# Fitting an antibody to an FxLYD domain

A tyrosine stands out from one strand of the target, an FxLYD domain-containing protein from Niallia, on a surface that also carries threonines, lysines and acidic side chains. The binder was an antibody Fv, with heavy (HC) and light (LC) chain variable domains numbered sequentially along each chain. All structures and effects described here are a model's predictions, plausible but never checked by experiment.

Target sequence: MWNSVTNDTSVATVATNTPKTSKGTLVLEDTNCKSDGEYTYMTGFVKNIDDYSHSFIELKGVLKDSQGNVLNTETTYAVGSEQLQPNERKDYEIMMQTVEGSSDCSYSISNFD

Starting antibody: VH: EVQLEQSGAELMKPGASVKISCKATGYIFTYYNLEWIKQRPGHSLEWIGEIDPDDGDEYYNEKVKGKVTFTADASSNTAYMQLSSLTSEDSAVYYCARGSASGRYWGQGTTLTVSS VL: DIELTQSPATLSVTPGDSVSLSCRASQSIRKYLHWYQQKSHESPRLLIKYTNYLSSGIPSRFSGSGSGTDFTLSINSVETEDFGVYFCQQGRQGAKTFGGGTKLDIK

The two are predicted to dock like this:
Amino acid sequence: MWNSVTNDTSVATVATNTPKTSKGTLVLEDTNCKSDGEYTYMTGFVKNIDDYSHSFIELKGVLKDSQGNVLNTETTYAVGSEQLQPNERKDYEIMMQTVEGSSDCSYSISNFD
Amino acid sequence: EVQLEQSGAELMKPGASVKISCKATGYIFTYYNLEWIKQRPGHSLEWIGEIDPDDGDEYYNEKVKGKVTFTADASSNTAYMQLSSLTSEDSAVYYCARGSASGRYWGQGTTLTVSS
Amino acid sequence: DIELTQSPATLSVTPGDSVSLSCRASQSIRKYLHWYQQKSHESPRLLIKYTNYLSSGIPSRFSGSGSGTDFTLSINSVETEDFGVYFCQQGRQGAKTFGGGTKLDIK
């Protein structure tokens, strides 16, 4: 969180962040969505709160307009063939080209082993 | 064991609507997105879209927007795909499948024939 | 949409031959490329995910390589059970797409 938490209008224009924070026993932490004008970045950590390790943890990032219409999607693997052990967490970044008219970041864990 | 069991073959007339079901067993239904795939005879596989059964979020191939509607019923562990305004181009085998990274579980396929 | 172009369209081989099947993407899909096998009257079967990771139960004679736009499925010492159609599939961006397929005929 950077200086003077941007609760003003400028924060509202960066991105509306609406992640789905859990799927099964995997949870997203410290989620953030920012745009530099050319690319939109959805970042955070995935944490495994299960008693079993998981692999191939797939995240789906979605750019939506103000009416909720899907403008584009991007997939990222937070974890590939390596194992995310119980109580571990791994950072992730979903990088997508900014789409004209996008105002909302929506992203979630879409699949895992 | 993970299983995806689809509803039986359908013979439909042009202009009708049809609803194909996919019942999941052997895993927690809401943990994974469920995909739908079309295969016309002699053609490649075509991704129709997917649904997140946890919250009902739907993602469609733009080519099928307005033709296809997904739903999911977590209480019965069943996903549905409805096709409307059927034409001969909709004659195909339709598969449900579980997720890209875990996409080793496919339904047996549902054959749809649209004939006048 | 990201297009996937597979070549060759058909490949006829004798059991014991080694073969390579090509999949080329119209833009980078990083390593998010999967390979499926489909036999007559069956559902597709996942062979390889994430470019080079063998799916559970797939024989080690199958392997995958590549990144970005150029990907290869290799079958070392083809067996008679390997005949069928092979599809690549990308899941990186937008609508997921499949290649047109390569038919492997066993002589």

Initially, LC Tyr32 and Tyr50 lay against that tyrosine, target Tyr77, while LC CDR3 hydrogen-bonded to target Thr73 through Thr75. Acidic residues in HC CDR2 paired with target Lys20, Lys23 and Lys60, and HC CDR1 rested on target Phe112. Each mutant was compared with the parent sequence, meaning the best design up to that point.

## LC CDR3 and the threonine-rich strand

The first mutant combined HC Asp57 to Glu with LC Gly94 to Leu, and predicted affinity rose. Asp57, in CDR2, had no stable partner, whereas the longer glutamate reached target Lys64 to form a salt bridge. Leu94 kept a backbone hydrogen bond to target Thr73, gave up the backbone-to-backbone one, and added side-chain packing against Thr73 and target Lys60. Either mutation could have supplied the gain, and both entered the parent sequence.

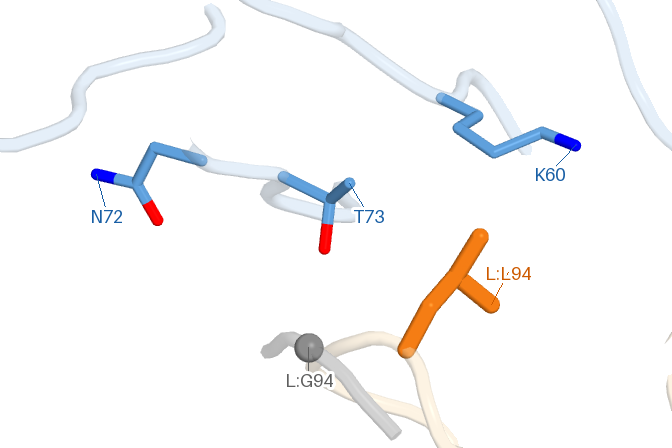
LC Gly94 to Leu near target Lys60, Asn72 and Thr73, with the old side chain in gray, the new one in orange and target residues in blue. Here and below, any dashes link polar atoms that lie close in one sampled model; a bond that most other predictions lack is treated as absent in the text.

LC His34 to Thr, together with LC Arg92 to Lys, ranked lower. The CDR1 histidine had grazed target Tyr77, and threonine made no lasting contact. Lys92 preserved the salt bridge to target Glu74 but lost part of arginine's hydrogen bonding to target Thr75, while LC Leu94 slipped off target Lys60. Keeping the charge was not enough to preserve this pair's contribution, and the mutant was dropped.

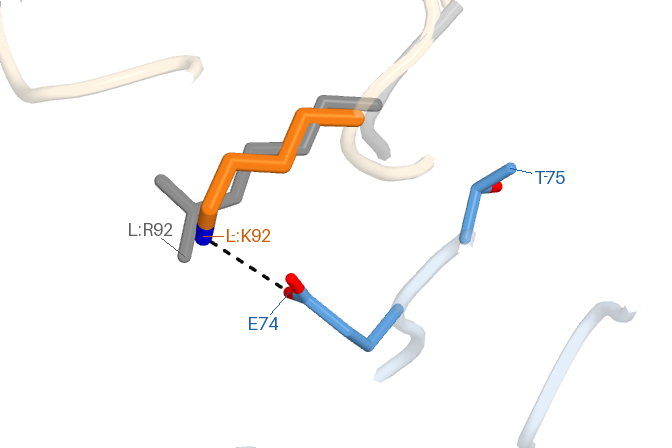
LC Arg92 to Lys beside target Glu74 and Thr75.

## The HC loops around target Lys23

Predicted affinity fell sharply with HC Asp52 to Tyr, Gly99 to Ala and Ala101 to Leu. Asp52 had formed salt bridges with target Lys20 and Lys23; tyrosine instead met target Lys60 and Ser110. In CDR3, Ala99 made only faint contact, and Leu101 settled against target Tyr77. Removing a carboxylate from between lysines is a likely cause, although the CDR3 mutations may have shared the blame.

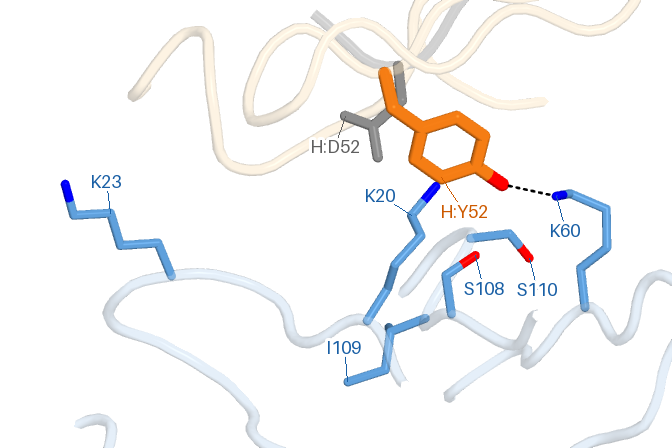
HC Asp52 to Tyr among target Lys20, Lys23, Lys60 and Ser110.

Rewriting HC CDR1 with Tyr31 to Ser, Tyr32 to Asp and Asn33 to Arg was predicted to impair binding severely. Both tyrosines had leaned on target Phe112, Tyr31 also covered target Gly24, and Asn33 had hydrogen-bonded to target Lys23. Their replacements only skimmed the surface. The lost packing probably hurt, and arginine may have been unwelcome so near the target's lysines.

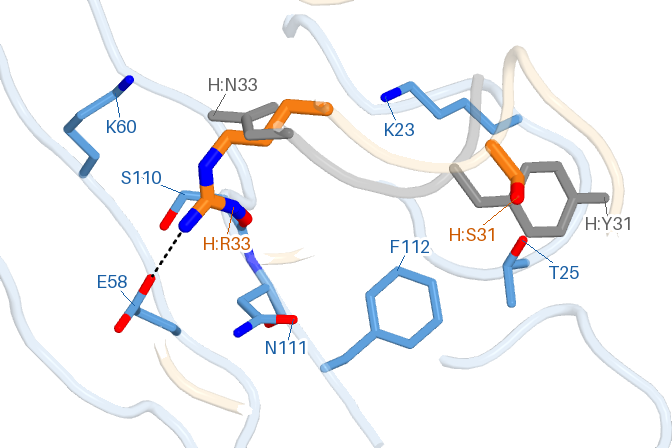
HC Asn33 to Arg and Tyr31 to Ser, with target Lys23, Lys60, Ser110 and Phe112.

On its own, HC Tyr31 to Gly ranked lower. Without a side chain, the position no longer covered target Gly24 and scarcely reached Phe112. This single mutation showed that the side chain contributed, presumably by filling space against the target's loops. The parent sequence stayed unchanged.

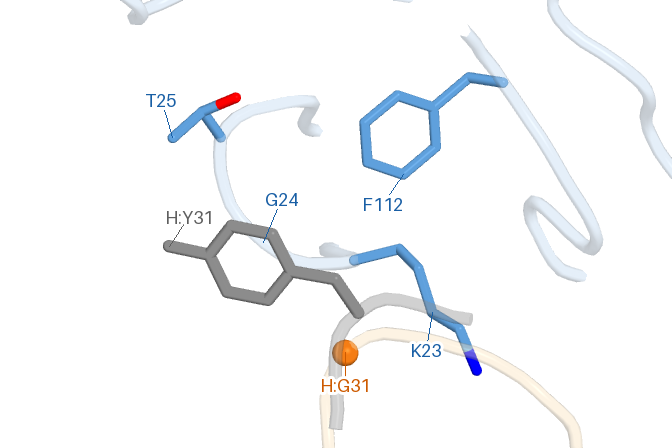
HC Tyr31 to Gly opposite target Lys23, Gly24 and Phe112.

## The LC around target Tyr77

With LC Lys31 to Asp, predicted affinity was higher. The CDR1 lysine had no consistent contact, but aspartate sat against target Tyr77 and hydrogen-bonded to it, as suits a carboxylate beside a phenol. Its neighbors also gained hydrogen bonds: LC Arg30 to the backbone of target Thr75, LC Tyr32 to that of Tyr77, and LC Tyr50 to target Glu58. The short acidic side chain seems to have helped the whole region settle, and it joined the parent sequence.

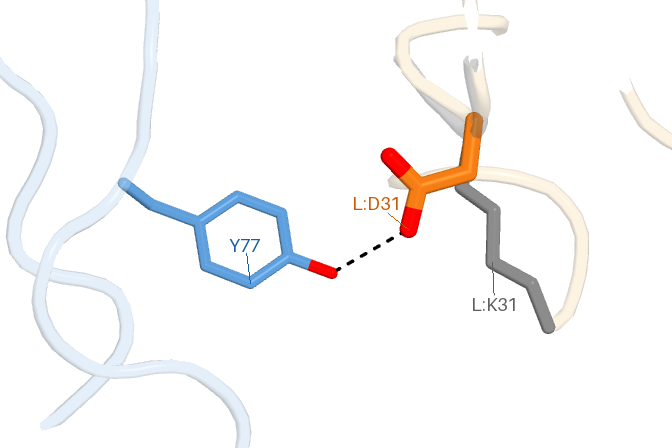
LC Lys31 to Asp next to target Tyr77.

A mutant carrying HC Ser102 to Thr, LC Tyr50 to Leu and LC Gly91 to Lys ranked lower. Leu50 still touched target Phe56 and Tyr77 but had no hydroxyl to offer target Glu58. Thr102 lost serine's hold on target Asp113, while Lys91 kept the backbone bond to target Thr75. The hydrogen bonds from LC Asp31 and Tyr32 to Tyr77 also vanished, suggesting that this polar network mattered, whichever mutation disturbed it.

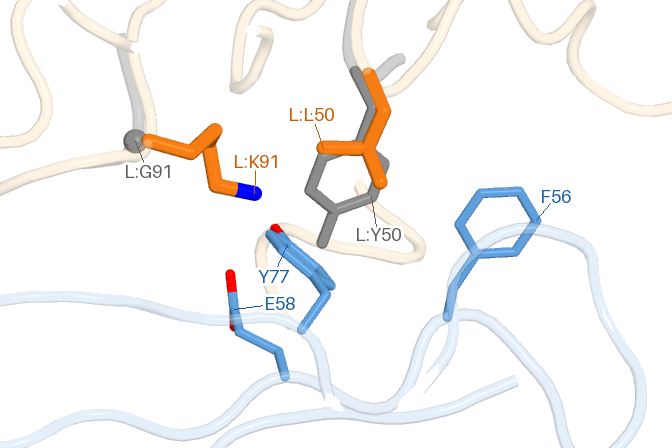
LC Tyr50 to Leu and Gly91 to Lys, with target Phe56, Glu58 and Tyr77.

LC Arg30 to Lys left predicted affinity about the same. Lysine maintained the salt bridge with target Glu74, and the missing hydrogen bond to the backbone of target Thr75 had no evident cost. Either basic residue apparently served here, and arginine was retained.

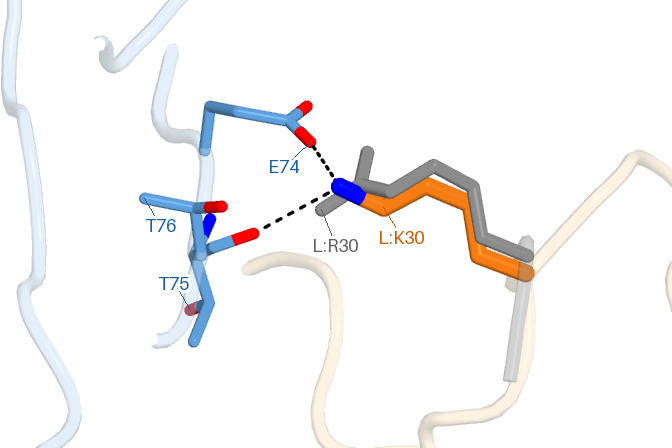
LC Arg30 to Lys alongside target Glu74, Thr75 and Thr76.

## Near target Asp113

The rank also held steady for LC Lys49 to Val, a framework mutation. Valine stayed in contact with target Phe56 but could not reproduce the salt bridge to target Asp113. That ion pair may have been worth little, as often happens when charges remain accessible to water. The parent sequence kept its lysine.

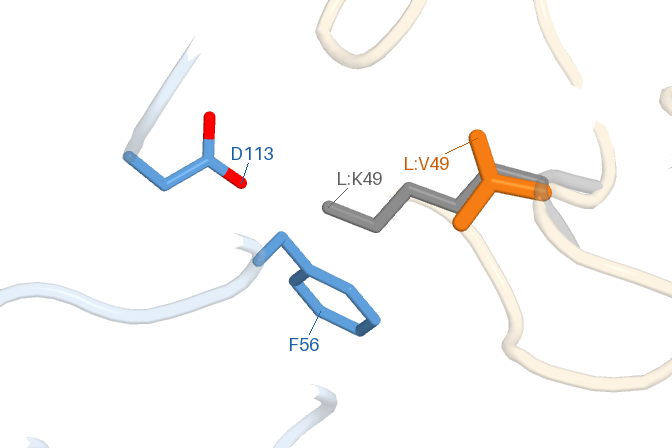
LC Lys49 to Val by target Phe56 and Asp113.

HC Ser100 to Glu made no appreciable difference to predicted affinity. Both residues merely brushed target Asn111 from CDR3, so the added charge found no partner. A hydrogen bond appeared between LC Tyr53 and target Ser81 without changing the outcome, and the mutation was not adopted.

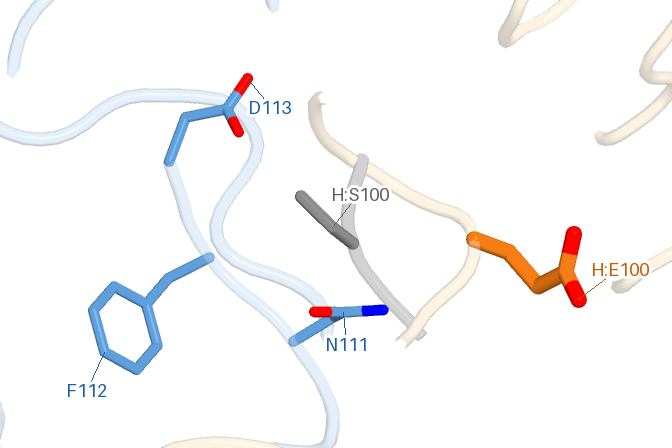
HC Ser100 to Glu near target Asn111, Phe112 and Asp113.

## Target Lys60 and the wider interface

HC Asn33 to Trp, HC Asp54 to Gln and LC Ser55 to Glu were together predicted to improve binding. Trp33 exchanged a hydrogen bond to target Lys23 for packing against target Lys60 and Ser110; a broad indole ring suits the hydrocarbon stem of a lysine. Gln54 traded a salt bridge with target Lys20 for a hydrogen bond to the backbone of target Ser22, while HC Glu57 took up Lys20. The backbones of HC Thr30 and Tyr31 now bonded to Lys23. LC position 55 had no steady contact before or after. All three mutations were carried forward, with their separate contributions unresolved.

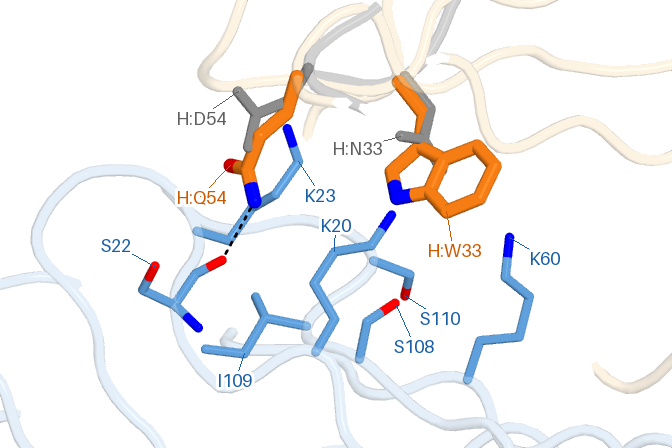
HC Asn33 to Trp and Asp54 to Gln amid target Lys20, Ser22, Lys23, Lys60 and Ser110.

The combination of HC Asp52 to Phe, LC Tyr53 to Ser and LC Arg92 to Glu ranked far lower. The model could not place this antibody reliably, so only the old contacts offered clues. Phenylalanine removed the charge facing target Lys20 and Lys23, serine removed a ring lying on target Phe56 and Ser81, and glutamate put a negative charge where arginine had paired with target Glu74. Any of these could have been damaging.

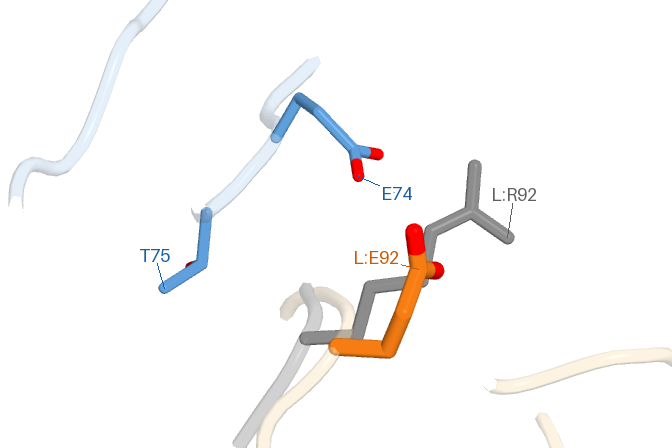
LC Arg92 to Glu, shown with target Glu74 and Thr75.

For HC Tyr59 to Lys with HC Ala101 to Leu, predicted affinity was much lower. Again the binding geometry was uncertain. Tyr59 had spread across target Lys60, Val62, Lys64 and Val70 and hydrogen-bonded to Lys64, so lysine would have replaced a well-fitted ring with a repelling charge. However, Leu101 had now appeared in two poorly ranked mutants, and crowding at that small CDR3 position was another possibility.

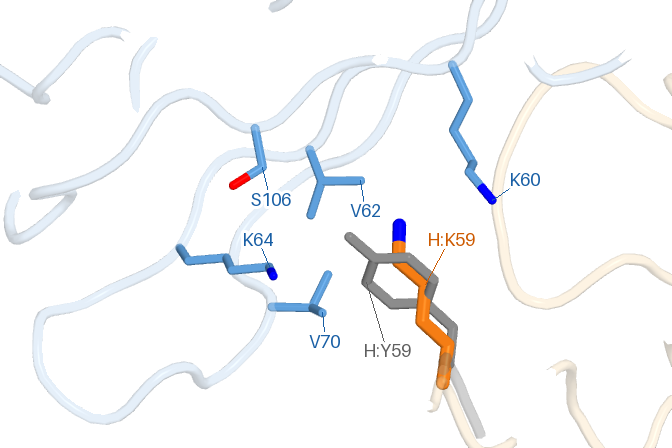
HC Tyr59 to Lys, overlaid on the parent's pose, with target Lys60, Val62, Lys64 and Val70.

HC Trp33 to Thr, HC Asp55 to Glu and LC Arg92 to His brought a steep fall in predicted affinity. Thr33 hydrogen-bonded to the backbone of target Ser110 but gave up tryptophan's packing. Glu55 lost the salt bridge to target Lys20, as did the unmutated HC Asp52. His92 offered target Glu74 a hydrogen bond in place of an ion pair. With losses in both chains, no single cause stood out, and the parent sequence was kept.

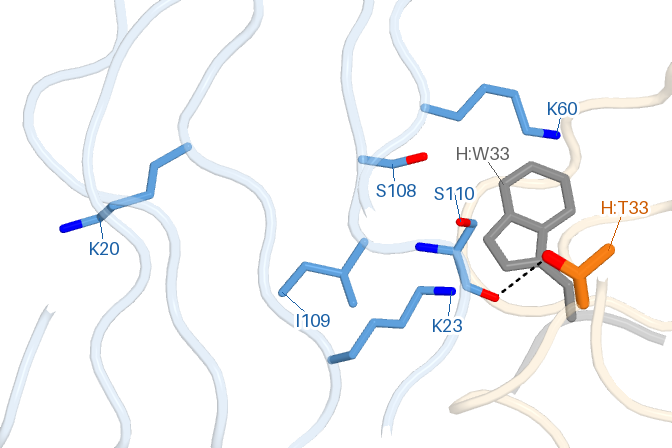
HC Trp33 to Thr facing target Lys23, Lys60 and Ser110.

## HC CDR1 and target Phe112

Pairing HC Tyr31 to Glu with LC Arg30 to Lys gave roughly the parent's rank. Lys30 again held target Glu74. Glu31 lost contact with target Phe112 and the backbone bond to target Lys23, yet still covered target Gly24. Set beside the glycine mutant, this suggested that position 31 benefited from a side chain of some length but did not need a ring. Neither mutation was kept.

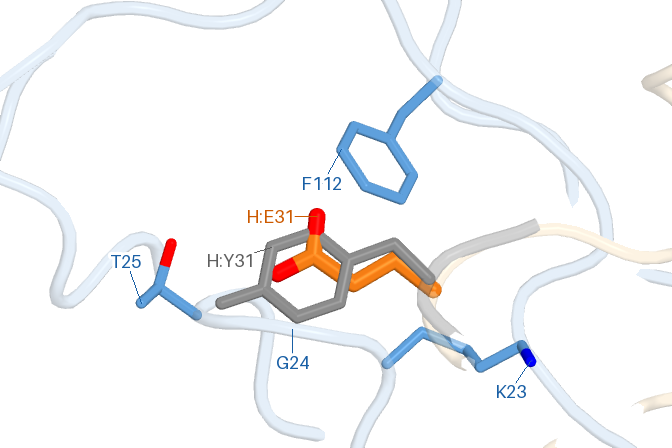
HC Tyr31 to Glu beside target Lys23, Gly24 and Phe112.

Predicted affinity was essentially unchanged by HC Tyr32 to His with HC Gly103 to Arg. Histidine's ring still rested on target Phe112, though tyrosine's hydrogen bond to that residue's backbone was gone. Position 103, in CDR3, had no lasting target contact in either form. A smaller aromatic seemed adequate at position 32, but the parent sequence stood.

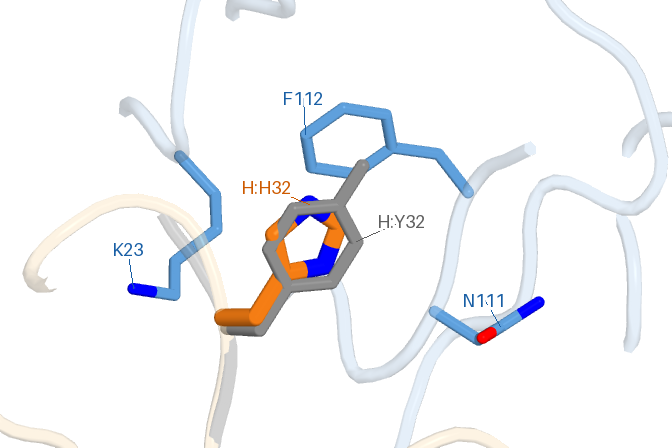
HC Tyr32 to His with target Lys23, Asn111 and Phe112.

## The resulting antibody

The best design carried HC Asn33 to Trp, Asp54 to Gln and Asp57 to Glu, plus LC Lys31 to Asp, Ser55 to Glu and Gly94 to Leu. Its predicted affinity was far higher than the starting antibody's, and its interface was modelled with confidence.

Final sequence: VH: EVQLEQSGAELMKPGASVKISCKATGYIFTYYWLEWIKQRPGHSLEWIGEIDPQDGEEYYNEKVKGKVTFTADASSNTAYMQLSSLTSEDSAVYYCARGSASGRYWGQGTTLTVSS VL: DIELTQSPATLSVTPGDSVSLSCRASQSIRDYLHWYQQKSHESPRLLIKYTNYLESGIPSRFSGSGSGTDFTLSINSVETEDFGVYFCQQGRQLAKTFGGGTKLDIK

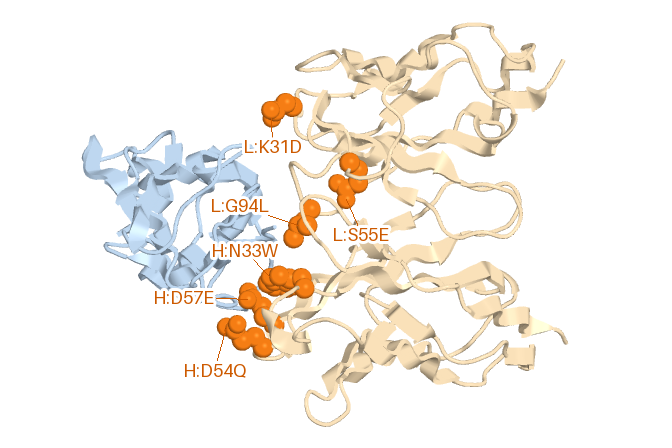
The whole final complex, with the target in pale blue, the antibody in pale orange and side chains that differ from the start as orange spheres.

## What this target wants from a binder

The predictions favor acidic residues facing the target's lysines: HC Glu50 at Lys60, Asp52 at Lys20 and Lys23, Asp55 at Lys20, and Glu57 at Lys20 and Lys64. They also favor broad rings at HC positions 33 and 59, lying against target Lys60, with LC Leu94 alongside. HC position 31 appears to need enough side chain to cover target Gly24, and position 32 a ring against target Phe112.

Around target Tyr77, the preferred arrangement is LC Asp31 flanked by Tyr32 and Tyr50, combining packing with hydrogen bonds. Target Glu74 is best matched by LC Arg92 and either arginine or lysine at LC position 30, while LC CDR3 bonds along the neighboring threonines.

The clearest single mutation to avoid is glycine at HC position 31. Aromatics at HC position 52, leucine at HC position 101, positive charges at HC positions 33 and 59, and replacements for LC Arg92 also look unfavorable, though these were tested only alongside other mutations.